Scientist: The surface this binder is to cover lies on BgtE-20051, a protein from the powdery mildew fungus Blumeria graminis, and is made of strands, loops and a few helical residues.

The target sequence is MKFIHFTKATTILSLFTSLCATQAVNDGYAMFNCHGVIFYSESVFASAAKAHSLTLGQVNHYPIEIISSTFSGQSPHRLFPMVLDTEVYQGGPLSYFFVVVDRNGREQGLVFNTQNGYQPCQLIL

The starting minibinder, 64 residues long, is RFIFNFDVDSPYFPLAFMAVLMQMSDEEAEELVEYMLNEKKLSEEQQEKVIDVYREALKEKAKQ

Predicted starting complex, target first:
Amino acid sequence: MKFIHFTKATTILSLFTSLCATQAVNDGYAMFNCHGVIFYSESVFASAAKAHSLTLGQVNHYPIEIISSTFSGQSPHRLFPMVLDTEVYQGGPLSYFFVVVDRNGREQGLVFNTQNGYQPCQLIL
Amino acid sequence: RFIFNFDVDSPYFPLAFMAVLMQMSDEEAEELVEYMLNEKKLSEEQQEKVIDVYREALKEKAKQ
């Protein structure tokens, strides 16, 4: 089965008319690069706030608590799932990306859950 | 809405790319894959990696 041109493929160019430029997304600034996936500061901080304020496990087993000497800030830390849009995870299928917060709710970076453990995402300077 | 800057040669590429594809509609995923393949910056081997992940994503989506 071969695809064919979808209307949506053609539509990418014509979406240009909508101001195009898609109107710069006001999600803050690009903050983390997780192996090619870019997370913006507003999403990161909103997710960190939820990681801190929720009861452990309240949303589909998250946030979870970890004790780690590899993260800055004060242990224990919490992990909470990131989602690819600017929303905050509310349940459903997990991404492999998590925000890390310390016990005071301060964001300590994003990690990518792999078969080799949690690998850090790169902070964009 | 997002800009993606994948490194296809990264050992984490298959997992990161799969995570993105699984969060998209089938139509968006196809557009992303077509964009990746049409960049012309990818070698034949790199293109095969992209296609392999796309095939796996389609299999996973079909389980729903």
């Amino acid at each position: 089965m071969k695809f064919i041109h979808f209307t949506k493929a053609t539509t990418i160019l014509s979406l240009f008319t909508s101001l195009c430029a898609t109107q710069a997304v006001n999600d803050g600034y690009a903050m983390f690069n997780c192996h090619g996936v870019i997370f913006y500061s507003e999403s990161v901080f909103a997710s960190a706030a939820k990681a801190h304020s929720l009861t452990l496990g309240q949303v589909n087993h998250y946030p979870i608590e970890i004790i780690s000497s590899t993260f800055s800030g004060q242990s224990p830390h919490r992990l909470f799932p990131m989602v690819l849009d600017t929303e905050v995870y509310q349940g459903g299928p997990l991404s492999y990306f998590f925000v890390v917060v310390d016990r005071n709710g301060r964001e300590q970076g994003l990690v990518f859950n792999t078969q080799n453990g949690y690998q850090p995402c790169q902070l964009i300077l | 809405r997002f800009i993606f800057n994948f490194d296809v040669d990264s050992p984490y590429f298959p997992l990161a790319f799969m995570a993105v594809l699984m969060q998209m509609s089938d139509e968006e995923a196809e557009e992303l894959v077509e964009y990746m393949l049409n960049e012309k910056k990818l070698s034949e081997e790199q293109q095969e990696k992209v296609i392999d992940v796309y095939r796996e994503a389609l299999k996973e989506k079909a389980k729903q």

Colleague: Every structure here is computed, and each change in binding is inferred from a model's assessment of the interface, not measured. Each trial is compared with the template, the best design so far. Swaps are always in the binder.

Scientist: Trial 1 swaps E to R at position 27 and E to D at position 30, in the second helix. What do these glutamates touch?

Colleague: That is unknown, since the starting design has no reliable placement on the target. Predicted affinity holds level, the placement stays uncertain, and the template is unchanged.

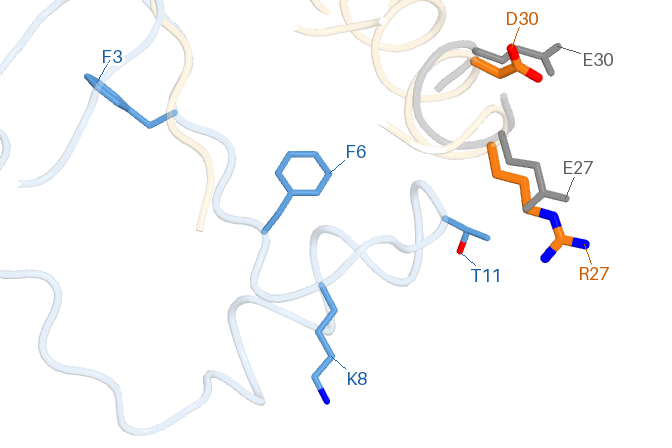
E to R at 27 and E to D at 30 near target F3, F6, K8 and T11, with old side chains gray, new ones orange and target residues blue. Throughout, dashed lines are the polar contacts of just the one model drawn; the text follows the consensus of the predictions, so the two can differ.

Scientist: Trial 2 changes the opening loop: R to Y at position 1 and I to E at position 3.

Colleague: Neither has known partners. The pair performs about like the template in silico, still without a trustworthy pose, and is dropped.

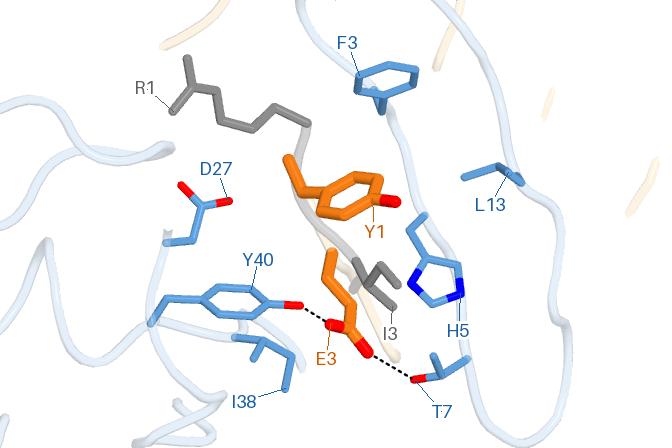
R to Y at 1 and I to E at 3, with target F3, D27, I38 and Y40.

Scientist: What about trial 3, A to L at position 19 in the first helix and E to Q at position 31 in the second?

Colleague: Predicted affinity falls. With neither version docked convincingly, there are no contacts to explain why.

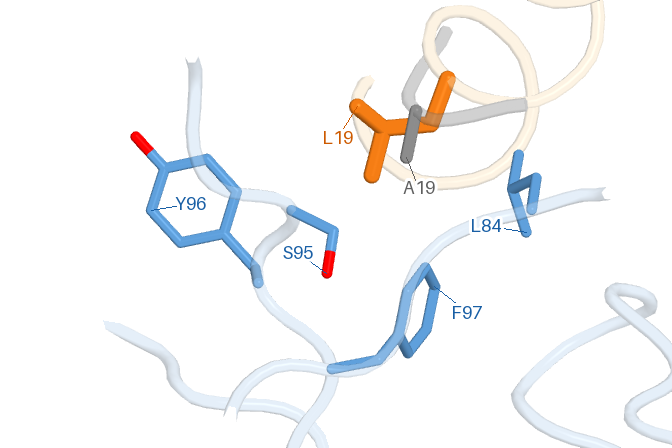
A to L at 19, with target L84, S95, Y96 and F97.

Scientist: Trial 4 swaps F to I at position 2 and Y to R at position 12.

Colleague: Losing these two aromatics is predicted to diminish binding. The pose remains unresolved, so I cannot say which matters.

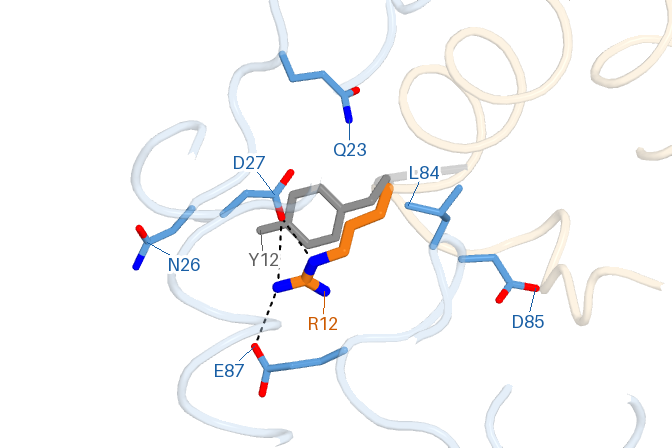
Y to R at 12, old binder overlaid on the new pose, with target D27, L84 and D85.

Scientist: And trial 5, E to K at position 27 alone?

Colleague: The charge reversal leaves predicted affinity about the same and the docking unsettled. The starting design remains the template.

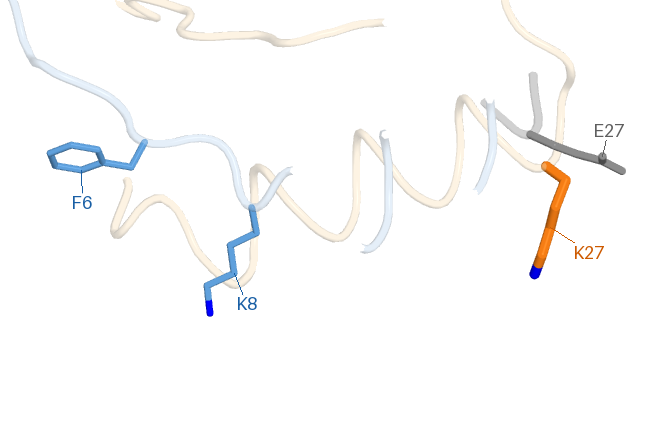
E to K at 27, with target F6 and K8.

Scientist: Trial 6 pairs I to L at position 3 with K to A at position 63, in the third helix.

Colleague: Neither old residue has an established contact. Predicted affinity rises, and this becomes the template. A credible pose emerges, in which binder L3 rests against target F3, I38 and Y40 and makes a backbone-to-backbone hydrogen bond with I38. Leucine, branching farther from the backbone, may fit this strand better. A63 has no consistent contact, but the two swaps are not tested separately.

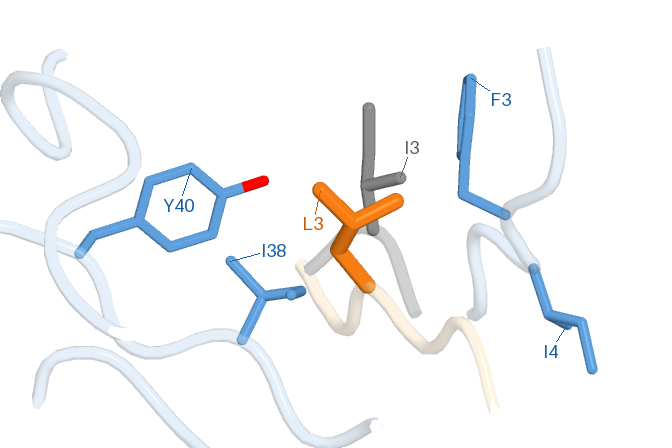
I to L at 3, with target F3, I4, I38 and Y40.

Scientist: Trial 7 is Q to S at position 23 and E to G at position 28.

Colleague: Binder Q23 lies against target L84 and S95 and hydrogen-bonds to the backbone of P93, while binder E28 grazes target K8. The variant underperforms in silico, and the pose becomes uncertain again. Serine may be too short to reach, or glycine may loosen the second helix.

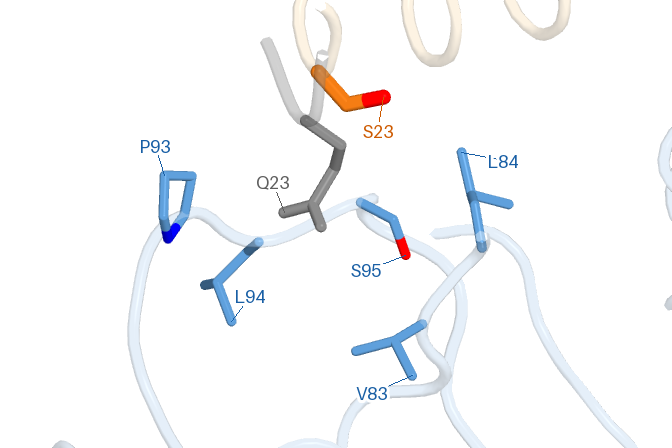
Q to S at 23, with target L84, P93, L94 and S95.

Scientist: Trial 8 swaps N to D at position 5 and V to F at position 20.

Colleague: Binder N5 shares a backbone hydrogen bond with target G36, and binder V20 touches target V37 and L84. Predicted affinity hardly moves, so neither swap is kept. Both new residues preserve those contacts, though binder F4 loses target V37 and binder L15 loses target Y96. The bond at position 5 uses only backbone atoms, which probably explains its survival.

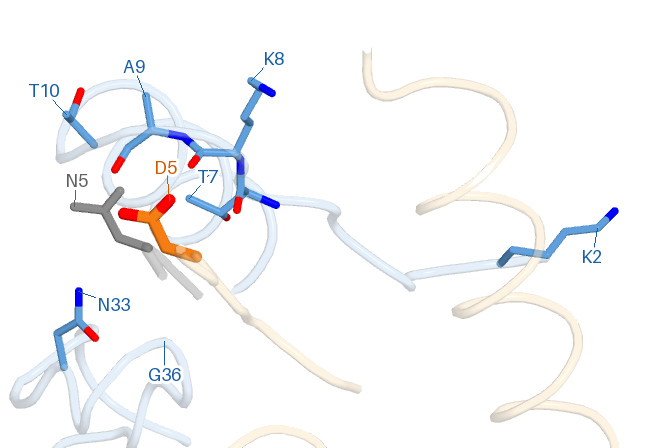
N to D at 5, with target K8, N33 and G36.

Scientist: In trial 9, S goes to D at position 10, in the loop before the first helix.

Colleague: The serine has no lasting partner on the target. This swap is predicted to boost binding greatly and joins the template. Binder D10 hydrogen-bonds to target H35 and presses against it. A carboxylate is a good acceptor for a histidine ring's NH, so it probably anchors this loop.

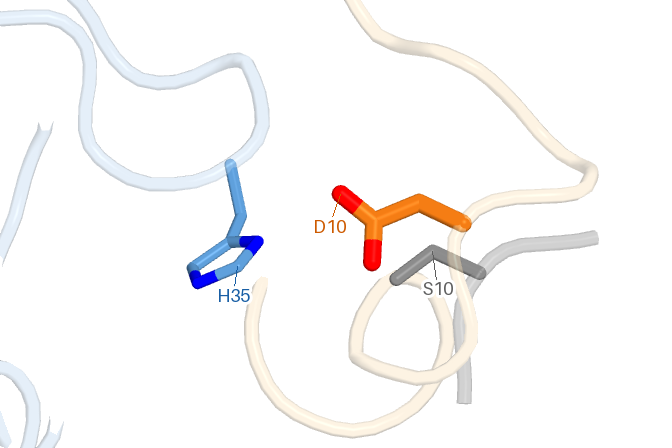
S to D at 10, with target H35.

Scientist: Trial 10 is Q to M at position 23.

Colleague: In this template the glutamine touches target L84 and S95 and hydrogen-bonds to the backbone of P93 and L94. Predicted affinity is essentially unchanged, and glutamine stays. Methionine keeps the packing without the hydrogen bonds, suggesting that reach matters more here than polarity.

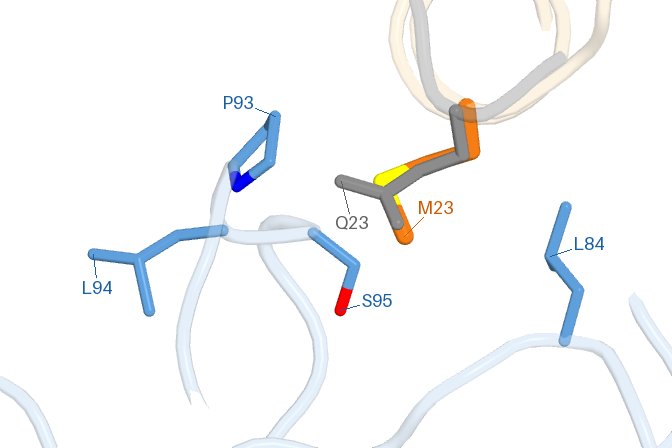
Q to M at 23, with target L84, P93, L94 and S95.

Scientist: Trial 11 combines D to E at position 10 with Y to W at position 12.

Colleague: Binder D10 holds target H35, and binder Y12 sits against target H35, F112 and T114. Together the swaps are predicted to diminish binding. Both new residues keep those partners, but the binder shifts and its A16 loses target F112. The extra bulk of either may push the first helix out of position.

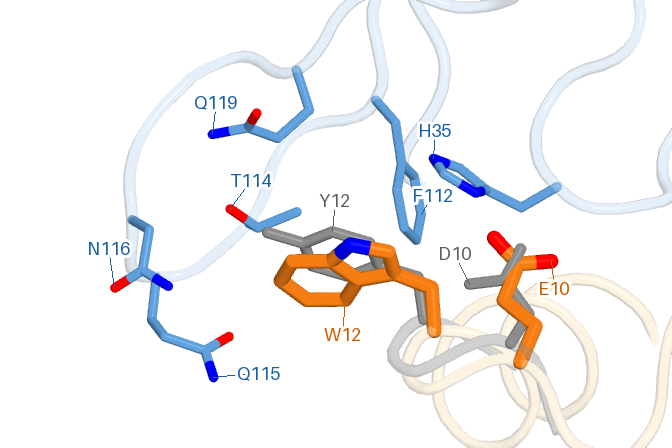
Y to W at 12 and D to E at 10, with target H35, F112 and T114.

Scientist: Trial 12 swaps F to K at position 4 and L to A at position 15.

Colleague: Binder F4 contacts target I12 and V37, and binder L15 contacts target F112 and T114. Predicted affinity falls steeply. The pose moves, K4 merely brushes target G36, and A15 retains only F112. Lost hydrophobic packing is the likely cause, though its share at each position is unknown.

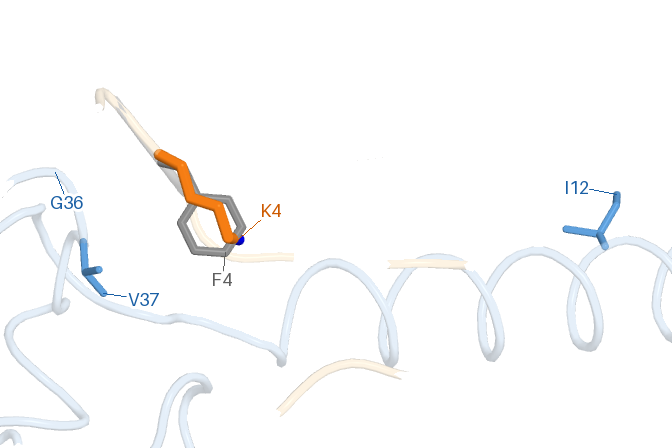
F to K at 4, with target I12, G36 and V37.

Scientist: How does trial 13 go, with E to K at position 28?

Colleague: The glutamate has no regular target contact in this template. The swap underperforms by a wide margin in silico. The binder shifts, yet the lysine has no regular partner either, so the contacts do not explain the loss.

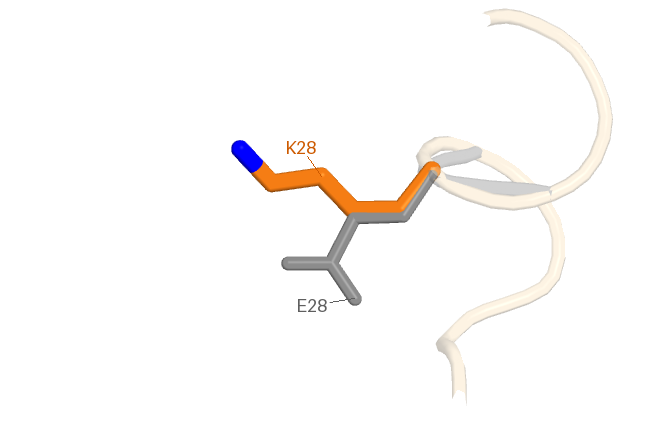
E to K at 28, old binder overlaid on the new pose, with no target residue near enough to draw.

Scientist: Trial 14 swaps D to R at position 10.

Colleague: That replaces the residue hydrogen-bonded to target H35. Predicted affinity falls. Arginine only skims the histidine, the pose changes, and binder Y12 loses target F112. Long and positive, it seems a poor substitute for a short acceptor.

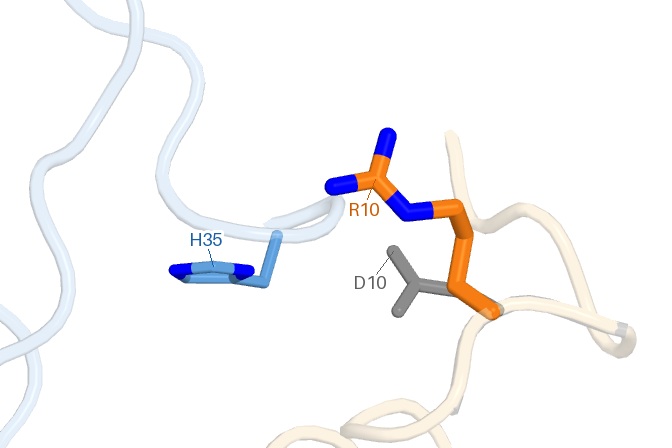
D to R at 10, with target H35.

Scientist: Trial 15 is F to K at position 2.

Colleague: The phenylalanine leans on target L84 and D85. The variant outperforms the template in silico and replaces it. The binder repositions, and the backbone of K2 hydrogen-bonds to target Y40. Removing the ring may free the loop to lie along the target strand, so the gain need not come from lysine's charge.

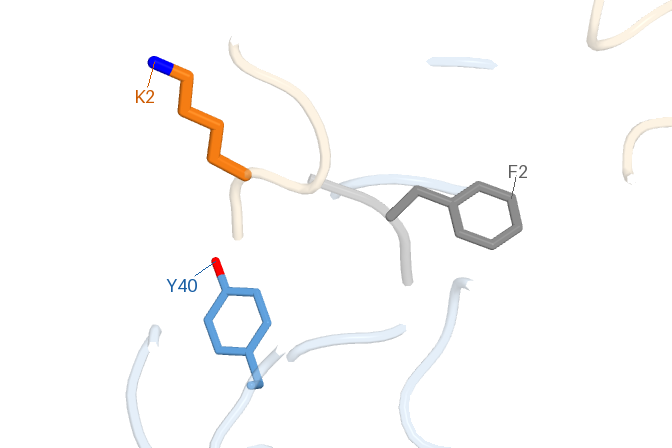
F to K at 2, old binder overlaid on the new pose, with target Y40.

Scientist: Trial 16 pairs F to W at position 4 with R to E at position 55, in the third helix.

Colleague: Binder F4 now only lightly touches target G36, V37 and I38, and R55 has no persistent contact. Predicted affinity falls. W4 just grazes G36 and I38, and E55 finds no partner. The larger ring adds no packing, but the charge reversal could equally be responsible.

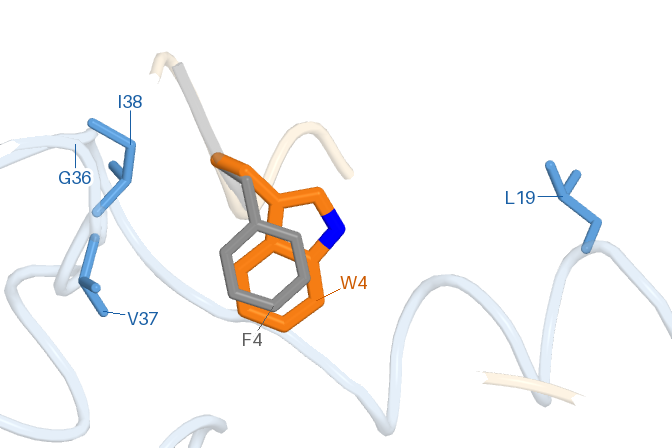
F to W at 4, with target L19, G36, V37 and I38.

Scientist: What of trial 17, E to P at position 31?

Colleague: The glutamate makes glancing contact with target S14. Predicted affinity stays about level, and the template stands. Proline loses that contact, which apparently contributes little. It often disrupts helices, but no cost shows here.

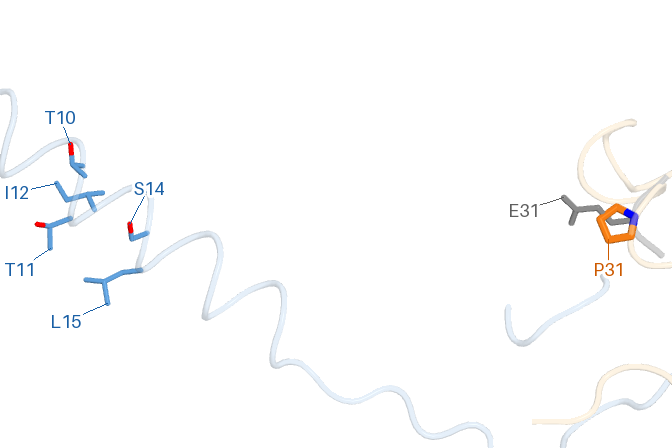
E to P at 31, with target T11, I12, S14 and L15.

Scientist: Trial 18 returns to Q to M at position 23, on the newer template.

Colleague: Glutamine touches target L84 and S95 and hydrogen-bonds to the backbone of L94. The swap roughly matches the template in silico and is left out. In a shifted pose, methionine keeps L84 and S95 and adds target F97. Binder F4, A19 and V20 gain target L84, F97 and V37, respectively. The extra packing may simply offset the lost hydrogen bond.

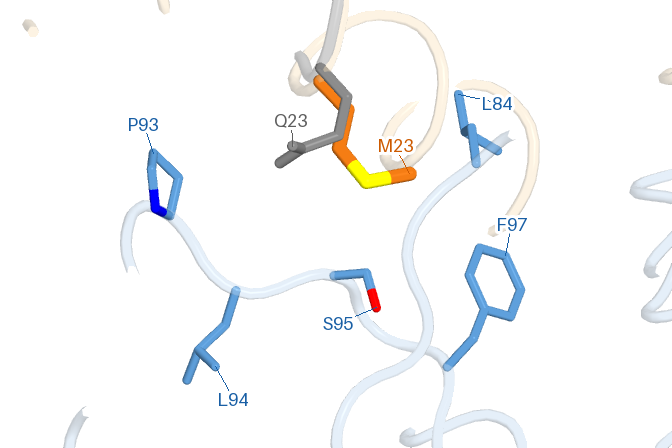
Q to M at 23, with target L84, L94, S95 and F97.

Scientist: Which design is best overall?

Colleague: The one from trial 15, carrying F to K at position 2, I to L at 3, S to D at 10 and K to A at 63. It far outperforms the start in silico, with a confidently modelled interface.

Its sequence is RKLFNFDVDDPYFPLAFMAVLMQMSDEEAEELVEYMLNEKKLSEEQQEKVIDVYREALKEKAAQ

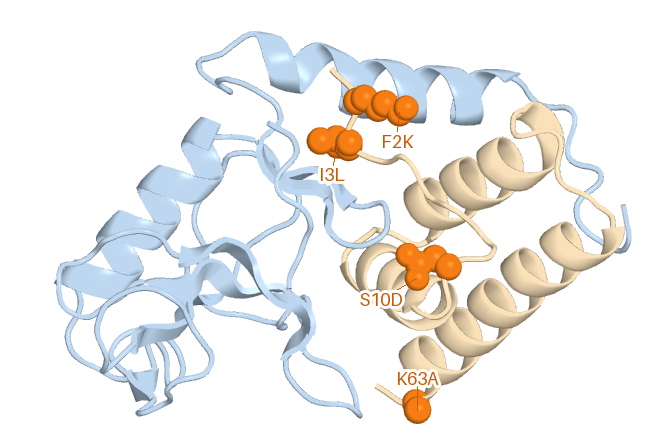
The final complex, target pale blue and binder pale orange, with side chains that differ from the start as orange spheres.

Scientist: So what does this target want from a binder?

Colleague: The predictions favor an extended opening loop, with binder K2, L3 and N5 using their backbones to hydrogen-bond to target Y40, I38 and G36. Alongside, binder R1 forms salt bridges with target D27 and D85, L3 touches target L19, and F6 covers target G36 and V37. Lysine is preferred to phenylalanine at position 2. The clearest preference is aspartate at position 10, facing target H35.

On the first helix, the modelled interface puts aromatic Y12 and nonpolar L15 and A16 against target F112, with A19 on target Y96 and V20 on target L84. Position 23 accepts a long side chain, glutamine or methionine, against target L84 and S95.

The predictions disfavor arginine at position 10 and, for unclear reasons, lysine at 28. With evidence only from paired swaps, they also argue against enlarging positions 10 and 12 together, or stripping hydrophobic bulk from 4 and 15.